# Fitting a Helical Minibinder to a Bacterial Peroxiredoxin

How can a pair of helices cover nonpolar side chains that project from loops while also accommodating the backbone groups and charges around them? This is the problem posed by a site on a bacterial thioredoxin-dependent peroxiredoxin, where tryptophan, leucine and phenylalanine lie near arginine and lysine.

The target sequence: MSDNNGTQVGARAPDFTLKDGQGAEWRLSDGRGKVTVLLFYPGDETPVCTRQMCSVRDRWGDYSELGAEVVGISTDTVESHRQFAEHHGLPLRLLADVGGRVSKTYNATSWLPNRSARAVFVIDAQGIIRYRKVQPLSLFRPKDEEIIAAIRAAQGDA

The starting binder, of 63 residues: DEGDEVDASHLAEARREFRLYERIYLRKVRRGRLSPEQARQFESFSRRFARYVVRERRRLAAQ

Computed backbone of the complex, before any changes:
Amino acid sequence: MSDNNGTQVGARAPDFTLKDGQGAEWRLSDGRGKVTVLLFYPGDETPVCTRQMCSVRDRWGDYSELGAEVVGISTDTVESHRQFAEHHGLPLRLLADVGGRVSKTYNATSWLPNRSARAVFVIDAQGIIRYRKVQPLSLFRPKDEEIIAAIRAAQGDA
Amino acid sequence: DEGDEVDASHLAEARREFRLYERIYLRKVRRGRLSPEQARQFESFSRRFARYVVRERRRLAAQ
Repeated sequence: MSDNNGTQVGARAPDFTLKDGQGAEWRLSDGRGKVTVLLFYPGDETPVCTRQMCSVRDRWGDYSELGAEVVGISTDTVESHRQFAEHHGLPLRLLADVGGRVSKTYNATSWLPNRSARAVFVIDAQGIIRYRKVQPLSLFRPKDEEIIAAIRAAQGDA
Repeated sequence: DEGDEVDASHLAEARREFRLYERIYLRKVRRGRLSPEQARQFESFSRRFARYVVRERRRLAAQ
């Protein structure tokens, strides 16, 4: 209960910087002016996570038309993310939260040791969390339609 | 379990994933380290998995 006080809907999303699969730094606060989607996931090349990311890939046009920036976050390394993205042709940035610090800050940690939960955060153009779903135990990927609806709502476009 | 289309391979994957969480759950119970919140989380998760298995067995049996 108390662990998610800082990341509830209506809270300002805690800022952070992580490296993507190309080694480039990505900072949340640089995304002011557009909706940002954080997709926390337990791990690269696992079946459910692969299906989730391939679904985002296949729907990339829809996400792009909305003007949202969509990033994946797991505790895997930069190199693992690079390989995962190349293997499946993934167009989104995958951020390396090695050690799980950002996952912990977002209260998005899995029951699996040293792994992120499966979680979705949609953050509006002002940096406010408008949608939050965290699954510390998860067998099913979130649906793209649910995420897309949350993006539209965050844009004031319900 | 938001309406994923499944076949026998998806059921096997779901069972393998469930077993990972179940092993952690059982270890926490055995060591007296299961919080009330964790107990609620696993109970909810376990019910969702049970419903999924029943639904998929019925779907496969009807083929």

All structures and outcomes here are computed rather than measured, with each effect judged by comparing predicted interfaces. Each variant is made from the running best and compared with it. Swaps are always in the binder, and the residues they contact belong to the target.

Variant 1. Ala14→Trp enlarges a first-helix residue that only grazes the target's Leu139. Predicted affinity falls, and the starting design remains the running best. The indole settles against Val48, apparently an unprofitable placement in this setting.

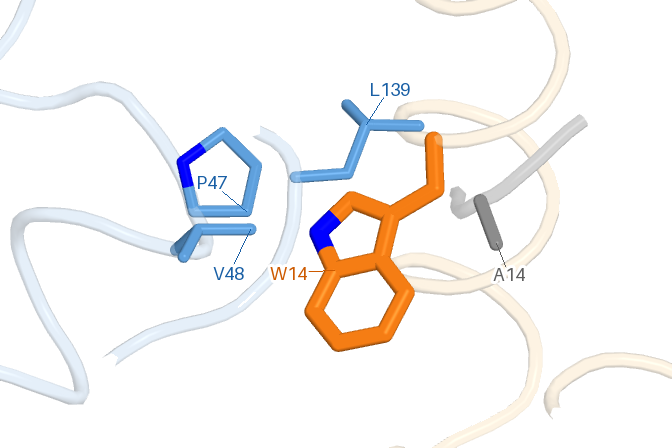
Ala14→Trp near target Pro47, Val48 and Leu139, with the old side chain gray, the new one orange and target residues blue. Only one of the repeated predictions is pictured each time, with dashes for its possible hydrogen bonds; the discussion ignores those that don't recur across predictions.

Variant 2. The swaps are Ala14→Trp + Leu34→Ile + Phe42→Trp + Phe49→Val. Beforehand, Ala14 grazes Leu139 and Phe49 rests on it, while Leu34 grazes Trp111 and Phe42 lies against it. Predicted affinity rises, and all four swaps are carried forward. Trp14 now covers Leu139 and Phe140 and hydrogen-bonds to the Leu139 backbone. Trp42 spans Trp111 and Leu137, Val49 meets Phe140, and Ile34 stays peripheral. Shrinking residue 49 may make room for Trp14, which would explain the contrast with variant 1, but no single swap can take the credit.

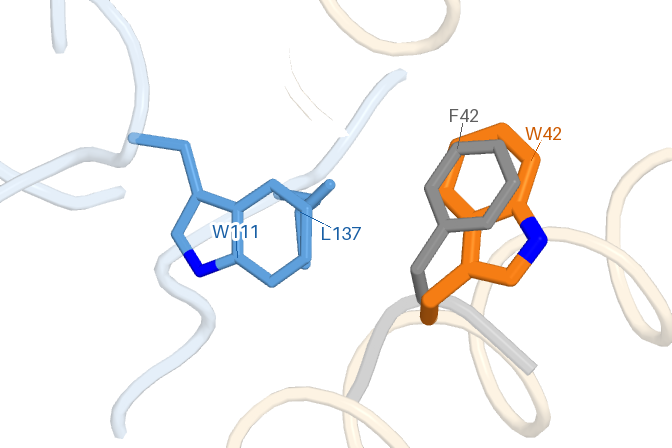
Phe42→Trp beside target Trp111 and Leu137.

Variant 3. Asp4→Glu + Tyr21→Met + Tyr25→Phe + Gln41→Phe alters the N-terminal loop and both helices. Asp4 forms a salt bridge with Arg141. Tyr21 lies among Trp111, Leu112, Leu137 and Leu139 and hydrogen-bonds to the Ser138 backbone. Tyr25 touches Trp111, and Gln41 hydrogen-bonds to that tryptophan while touching Pro136. The combination is predicted to diminish binding greatly and is discarded. No reliable pose emerges, so the cause is uncertain, although methionine can replace neither the ring nor the hydroxyl of Tyr21.

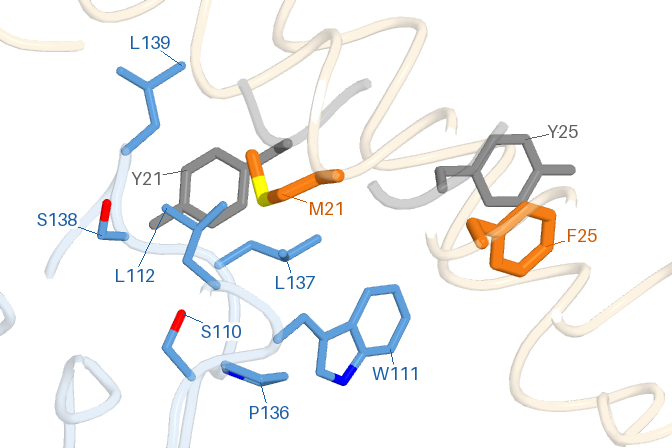
Tyr21→Met + Tyr25→Phe with target Ser110 to Leu112 and Pro136 to Leu139.

Variant 4. His10→Tyr exchanges a first-helix ring that rests on Pro47. The swap is predicted to boost binding and joins the running best. Tyr10 keeps the proline contact, reaches Arg51 and hydrogen-bonds to the backbone of Pro47 and Val48, while the binder's Asp4 also meets Arg51. The longer aromatic side chain probably fits this target helix more fully.

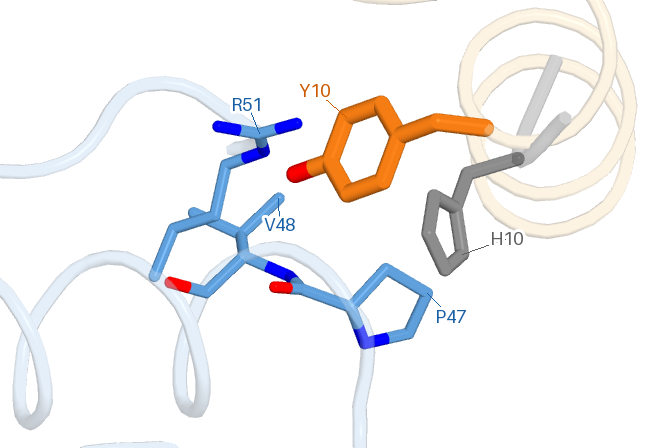
His10→Tyr beside target Pro47, Val48 and Arg51.

Variant 5. In Glu2→Tyr + Glu5→Asp + Phe18→Met + Ile34→Leu, the original Phe18 sits against Leu139, while Glu2, Glu5 and Ile34 merely brush Phe140, Arg51 and Trp111, respectively. Predicted affinity falls, so the running best stands. Tyr2 finds Arg141 and Met18 still touches Leu139, but Asp4 leaves Arg51 and Tyr10 loses its hydrogen bond to Pro47. A shift in the binder's N-terminal region may outweigh the added contact.

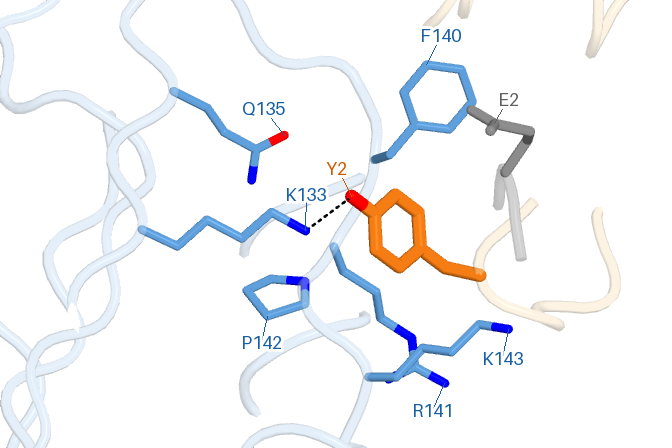
Glu2→Tyr near target Phe140, Arg141 and Lys143, with the old binder laid onto the new pose.

Variant 6. Asp1→Glu + Arg48→Ile changes a terminal residue that skims Lys143 and a second-helix arginine that lies on Phe140 and hydrogen-bonds to Gln135. Predicted affinity falls sharply, and the pair is dropped. Glu1 has no lasting partner, and Ile48 retains only Phe140. The binder's Asp4, Tyr10 and Trp42 also lose contacts. Arginine, a long aliphatic stem with a polar tip, may suit this mixed surface better than a short, branched side chain.

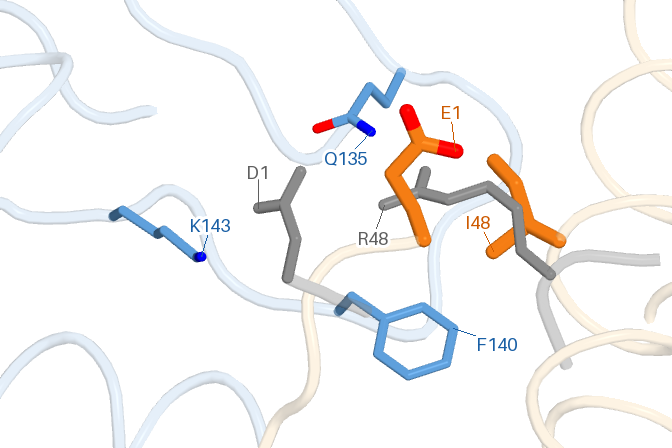
Arg48→Ile + Asp1→Glu with target Gln135, Phe140 and Lys143.

Variant 7. The swaps are Glu2→Met + Trp14→Gln + Glu37→Tyr + Gln41→Ile. Glu2 brushes Phe140, Trp14 covers Leu139 and Phe140, Glu37 has no steady partner, and Gln41 hydrogen-bonds to Trp111. Together they are predicted to diminish binding, and none is kept. Gln14 preserves the hydrogen bond to the Leu139 backbone but not the indole's packing. Ile41 trades its hydrogen bond for contact with Pro136 and Leu137, and Met2 and Tyr37 scarcely reach the target. The losses at positions 14 and 41 are both plausible causes.

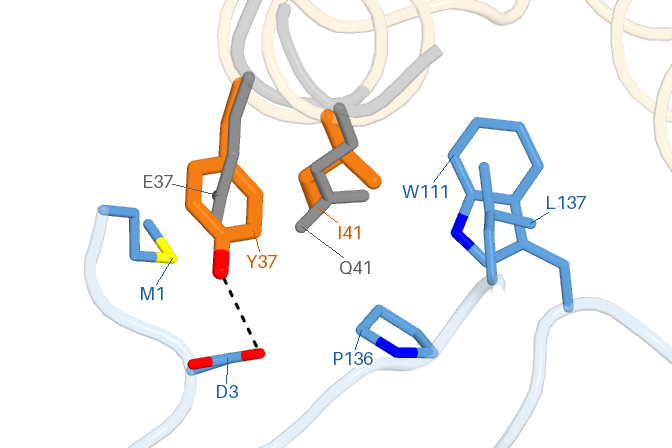
Gln41→Ile + Glu37→Tyr with target Met1, Asp3, Trp111, Pro136 and Leu137.

Variant 8. Before Glu2→His + Glu17→His + Ile24→Met + Arg48→Pro, Glu2 skims Phe140, Glu17 touches Leu139, Ile24 rests on Trp111 and Leu112, and Arg48 links Gln135 and Phe140. Predicted affinity falls steeply, leaving the running best unchanged. The binder can no longer be placed with confidence. Proline is a reasonable suspect, since it lacks the amide hydrogen that a helix needs, but its effect is not isolated.

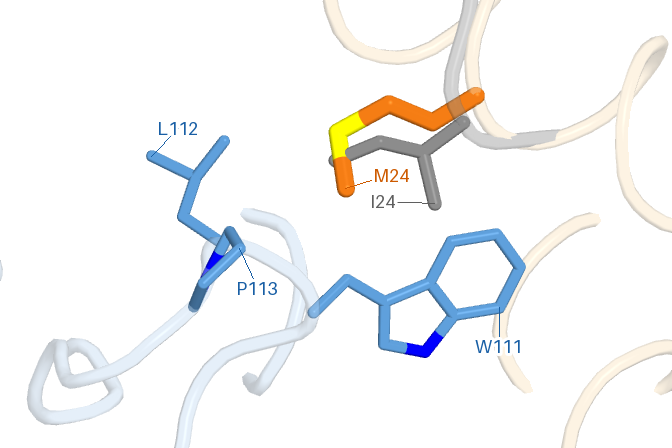
Ile24→Met beside target Trp111, Leu112 and Pro113.

Variant 9. Asp1→Arg + Tyr10→Val + Tyr21→Glu + Glu37→Asp replaces two acids with little or no target contact, along with Tyr10 on Pro47 and Arg51 and Tyr21 among the target's leucines. The set is predicted to diminish binding greatly and is rejected. There is no dependable pose to inspect. Removing both rings and putting a carboxylate among leucines, where it would shed water without gaining a countercharge, is probably costly.

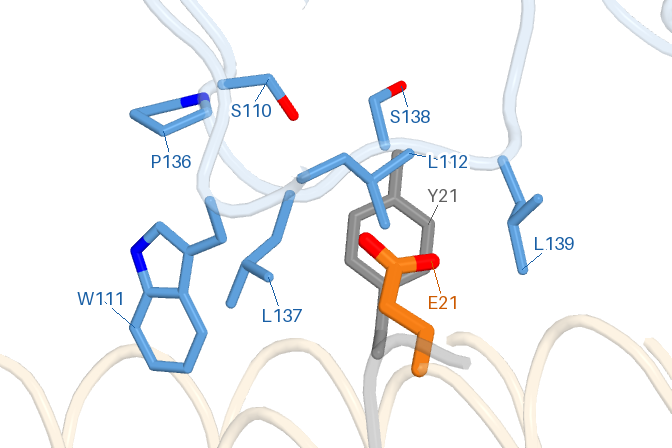
Tyr21→Glu among target Trp111, Leu112 and Leu137 to Leu139, with the variant laid onto the earlier design's pose.

Variant 10. Glu2→Asp shortens a loop residue at the fringe of Phe140. Predicted affinity is essentially unchanged, and Glu2 stays. Aspartate makes the same glancing contact with the same charge, which suggests that the length of this acid matters little.

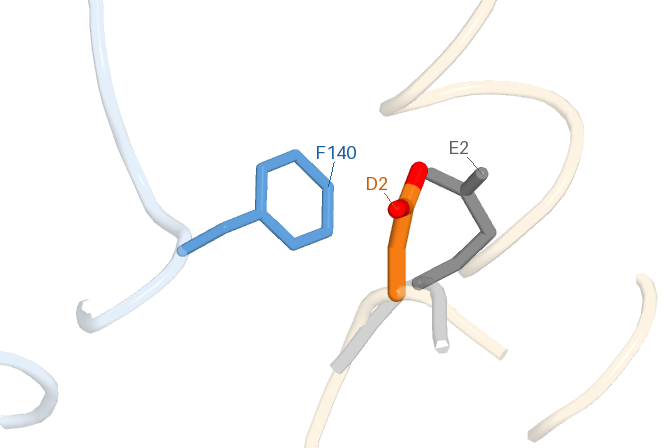
Glu2→Asp near target Phe140.

Variant 11. Val6→Ala + Lys28→Arg alters a loop residue that grazes Arg51 and a first-helix residue lying against Trp111. Predicted affinity rises, making this the running best. Ala6 remains marginal, and Arg28 stays on Trp111. Elsewhere, a backbone hydrogen bond links Glu5 to Arg51 and Tyr21 regains Trp111, although Tyr10 loses its bond to Pro47 and Trp42 leaves Leu137. A flat guanidinium group may suit the target's indole, or alanine may let the loop settle.

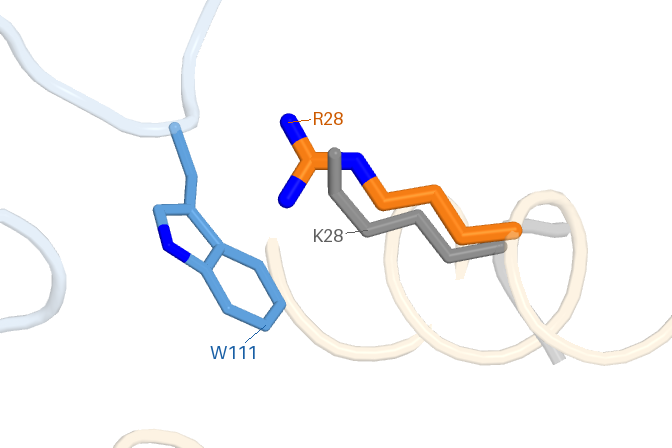
Lys28→Arg beside target Trp111.

Variant 12. Tyr10→His restores the original residue where tyrosine now rests on Pro47 and Arg51. Predicted affinity falls sharply, so tyrosine is retained. His10 touches Pro47 and hydrogen-bonds to Arg51, but the binder's Asp4 shifts its packing from Arg51 and Arg141 to Phe140. Together with variant 4, this suggests that tyrosine helps to position the neighboring loop.

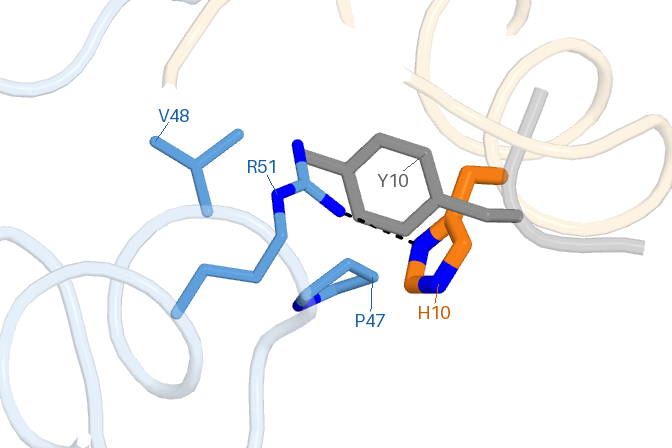
Tyr10→His with target Pro47, Val48 and Arg51.

Variant 13. Phe45→Leu + Arg48→Tyr changes the second helix, where Phe45 lies along Leu137, Ser138 and Leu139, and Arg48 against Phe140. The pair is predicted to diminish binding greatly and is set aside. Leu45 misses Ser138, and although Tyr48 keeps Phe140, the binder's Val49 loses it. Leucine may cover the target loop less well than a flat ring, and tyrosine may crowd its neighbor.

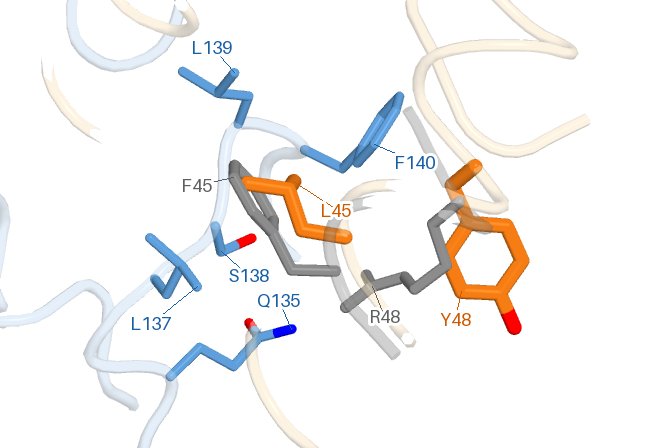
Phe45→Leu + Arg48→Tyr with target Gln135 and Leu137 to Phe140.

Variant 14. In Asp4→Phe + Gln38→Glu, the original aspartate touches Arg51 and forms a salt bridge with Arg141, while the glutamine rests on Trp111. Predicted affinity falls, and neither swap is adopted. Phe4 contacts only Arg51, Glu38 remains on Trp111, and the binder's Glu17 loses contact with Pro47. The missing ion pair is a likely cost, though the new charge at position 38 may contribute.

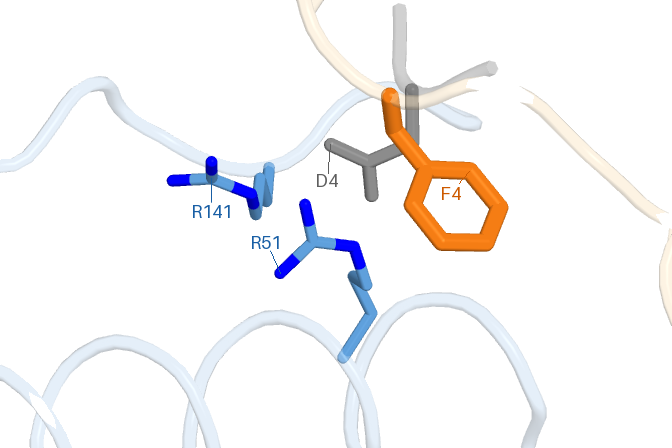
Asp4→Phe near target Arg51 and Arg141.

Variant 15. Glu5→Asn + Phe45→Tyr changes a residue joined to Arg51 by a backbone hydrogen bond and the ring covering Leu137 to Leu139. The swaps are predicted to diminish binding, and the running best holds. Asn5 keeps its bond, but Tyr45 loses Ser138. At the target's Leu139, both the hydrogen bond from Trp14 and the contact with Phe18 disappear. The added hydroxyl may disturb a closely fitted cluster.

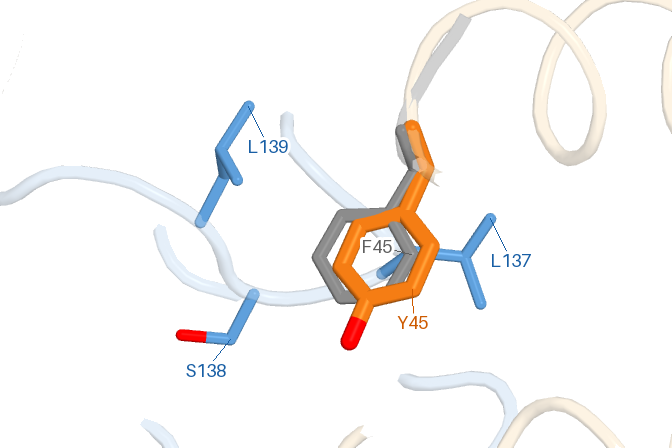
Phe45→Tyr beside target Leu137, Ser138 and Leu139.

Variant 16. Glu5→Gln + Tyr10→Glu replaces two partners of Arg51, the tyrosine also touching Pro47. Predicted affinity falls, and the pair is not kept. Gln5 preserves the backbone hydrogen bond and Glu10 forms a salt bridge with Arg51, but neither Glu10 nor Glu17 rests on Pro47. The new ion pair apparently does not repay the lost packing.

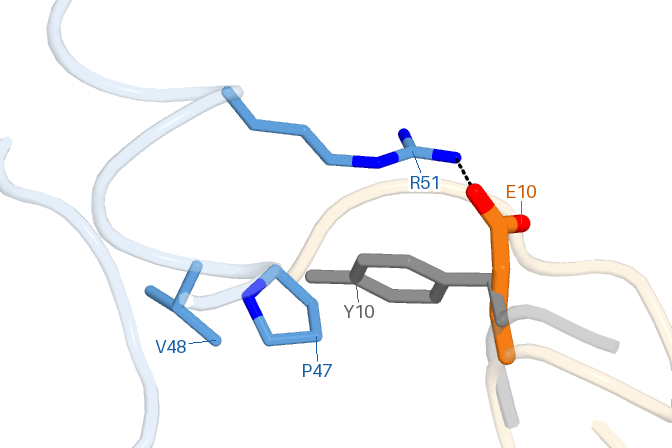
Tyr10→Glu near target Pro47, Val48 and Arg51.

The best design overall is variant 11, which differs from the start by Val6→Ala + His10→Tyr + Ala14→Trp + Lys28→Arg + Leu34→Ile + Phe42→Trp + Phe49→Val. Its interface is modelled with confidence, and its predicted affinity is far above that of the starting binder.

The final sequence: DEGDEADASYLAEWRREFRLYERIYLRRVRRGRISPEQARQWESFSRRVARYVVRERRRLAAQ

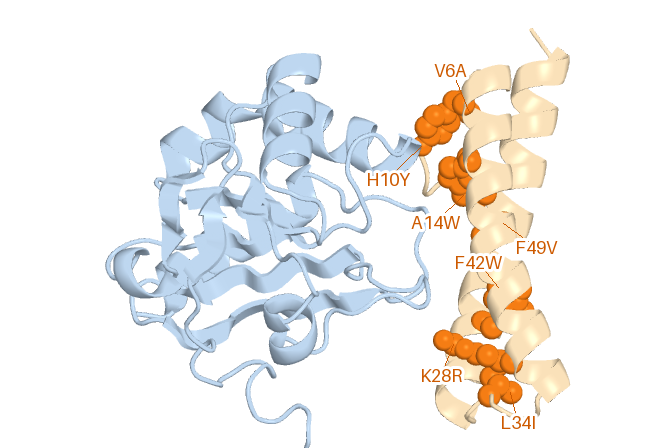
The whole final complex, with the target pale blue, the binder pale orange and side chains that differ from the start as orange spheres.

For this target, the predictions favor aromatic coverage of the nonpolar loops, combined with hydrogen bonds to their backbone. The binder's Trp14, Phe18, Tyr21 and Phe45 surround target Leu139, with Trp14 and Tyr21 supplying those bonds. Binder residues Ile24, Tyr25, Arg28, Gln38, Gln41 and Trp42 enclose target Trp111, while Arg48, Val49 and Tyr52 cover target Phe140. At the positively charged edge, the predictions favor tyrosine at position 10, against target Pro47 and Arg51, and aspartate at position 4, paired with target Arg141.

Single swaps argue against histidine at 10 and against adding Trp14 to the starting design alone. Combined swaps argue, less directly, against removing the rings at 10, 14 and 21, replacing Phe45 or Arg48, and giving up the charge at 4. A new contact is useful only if the surrounding fit survives it.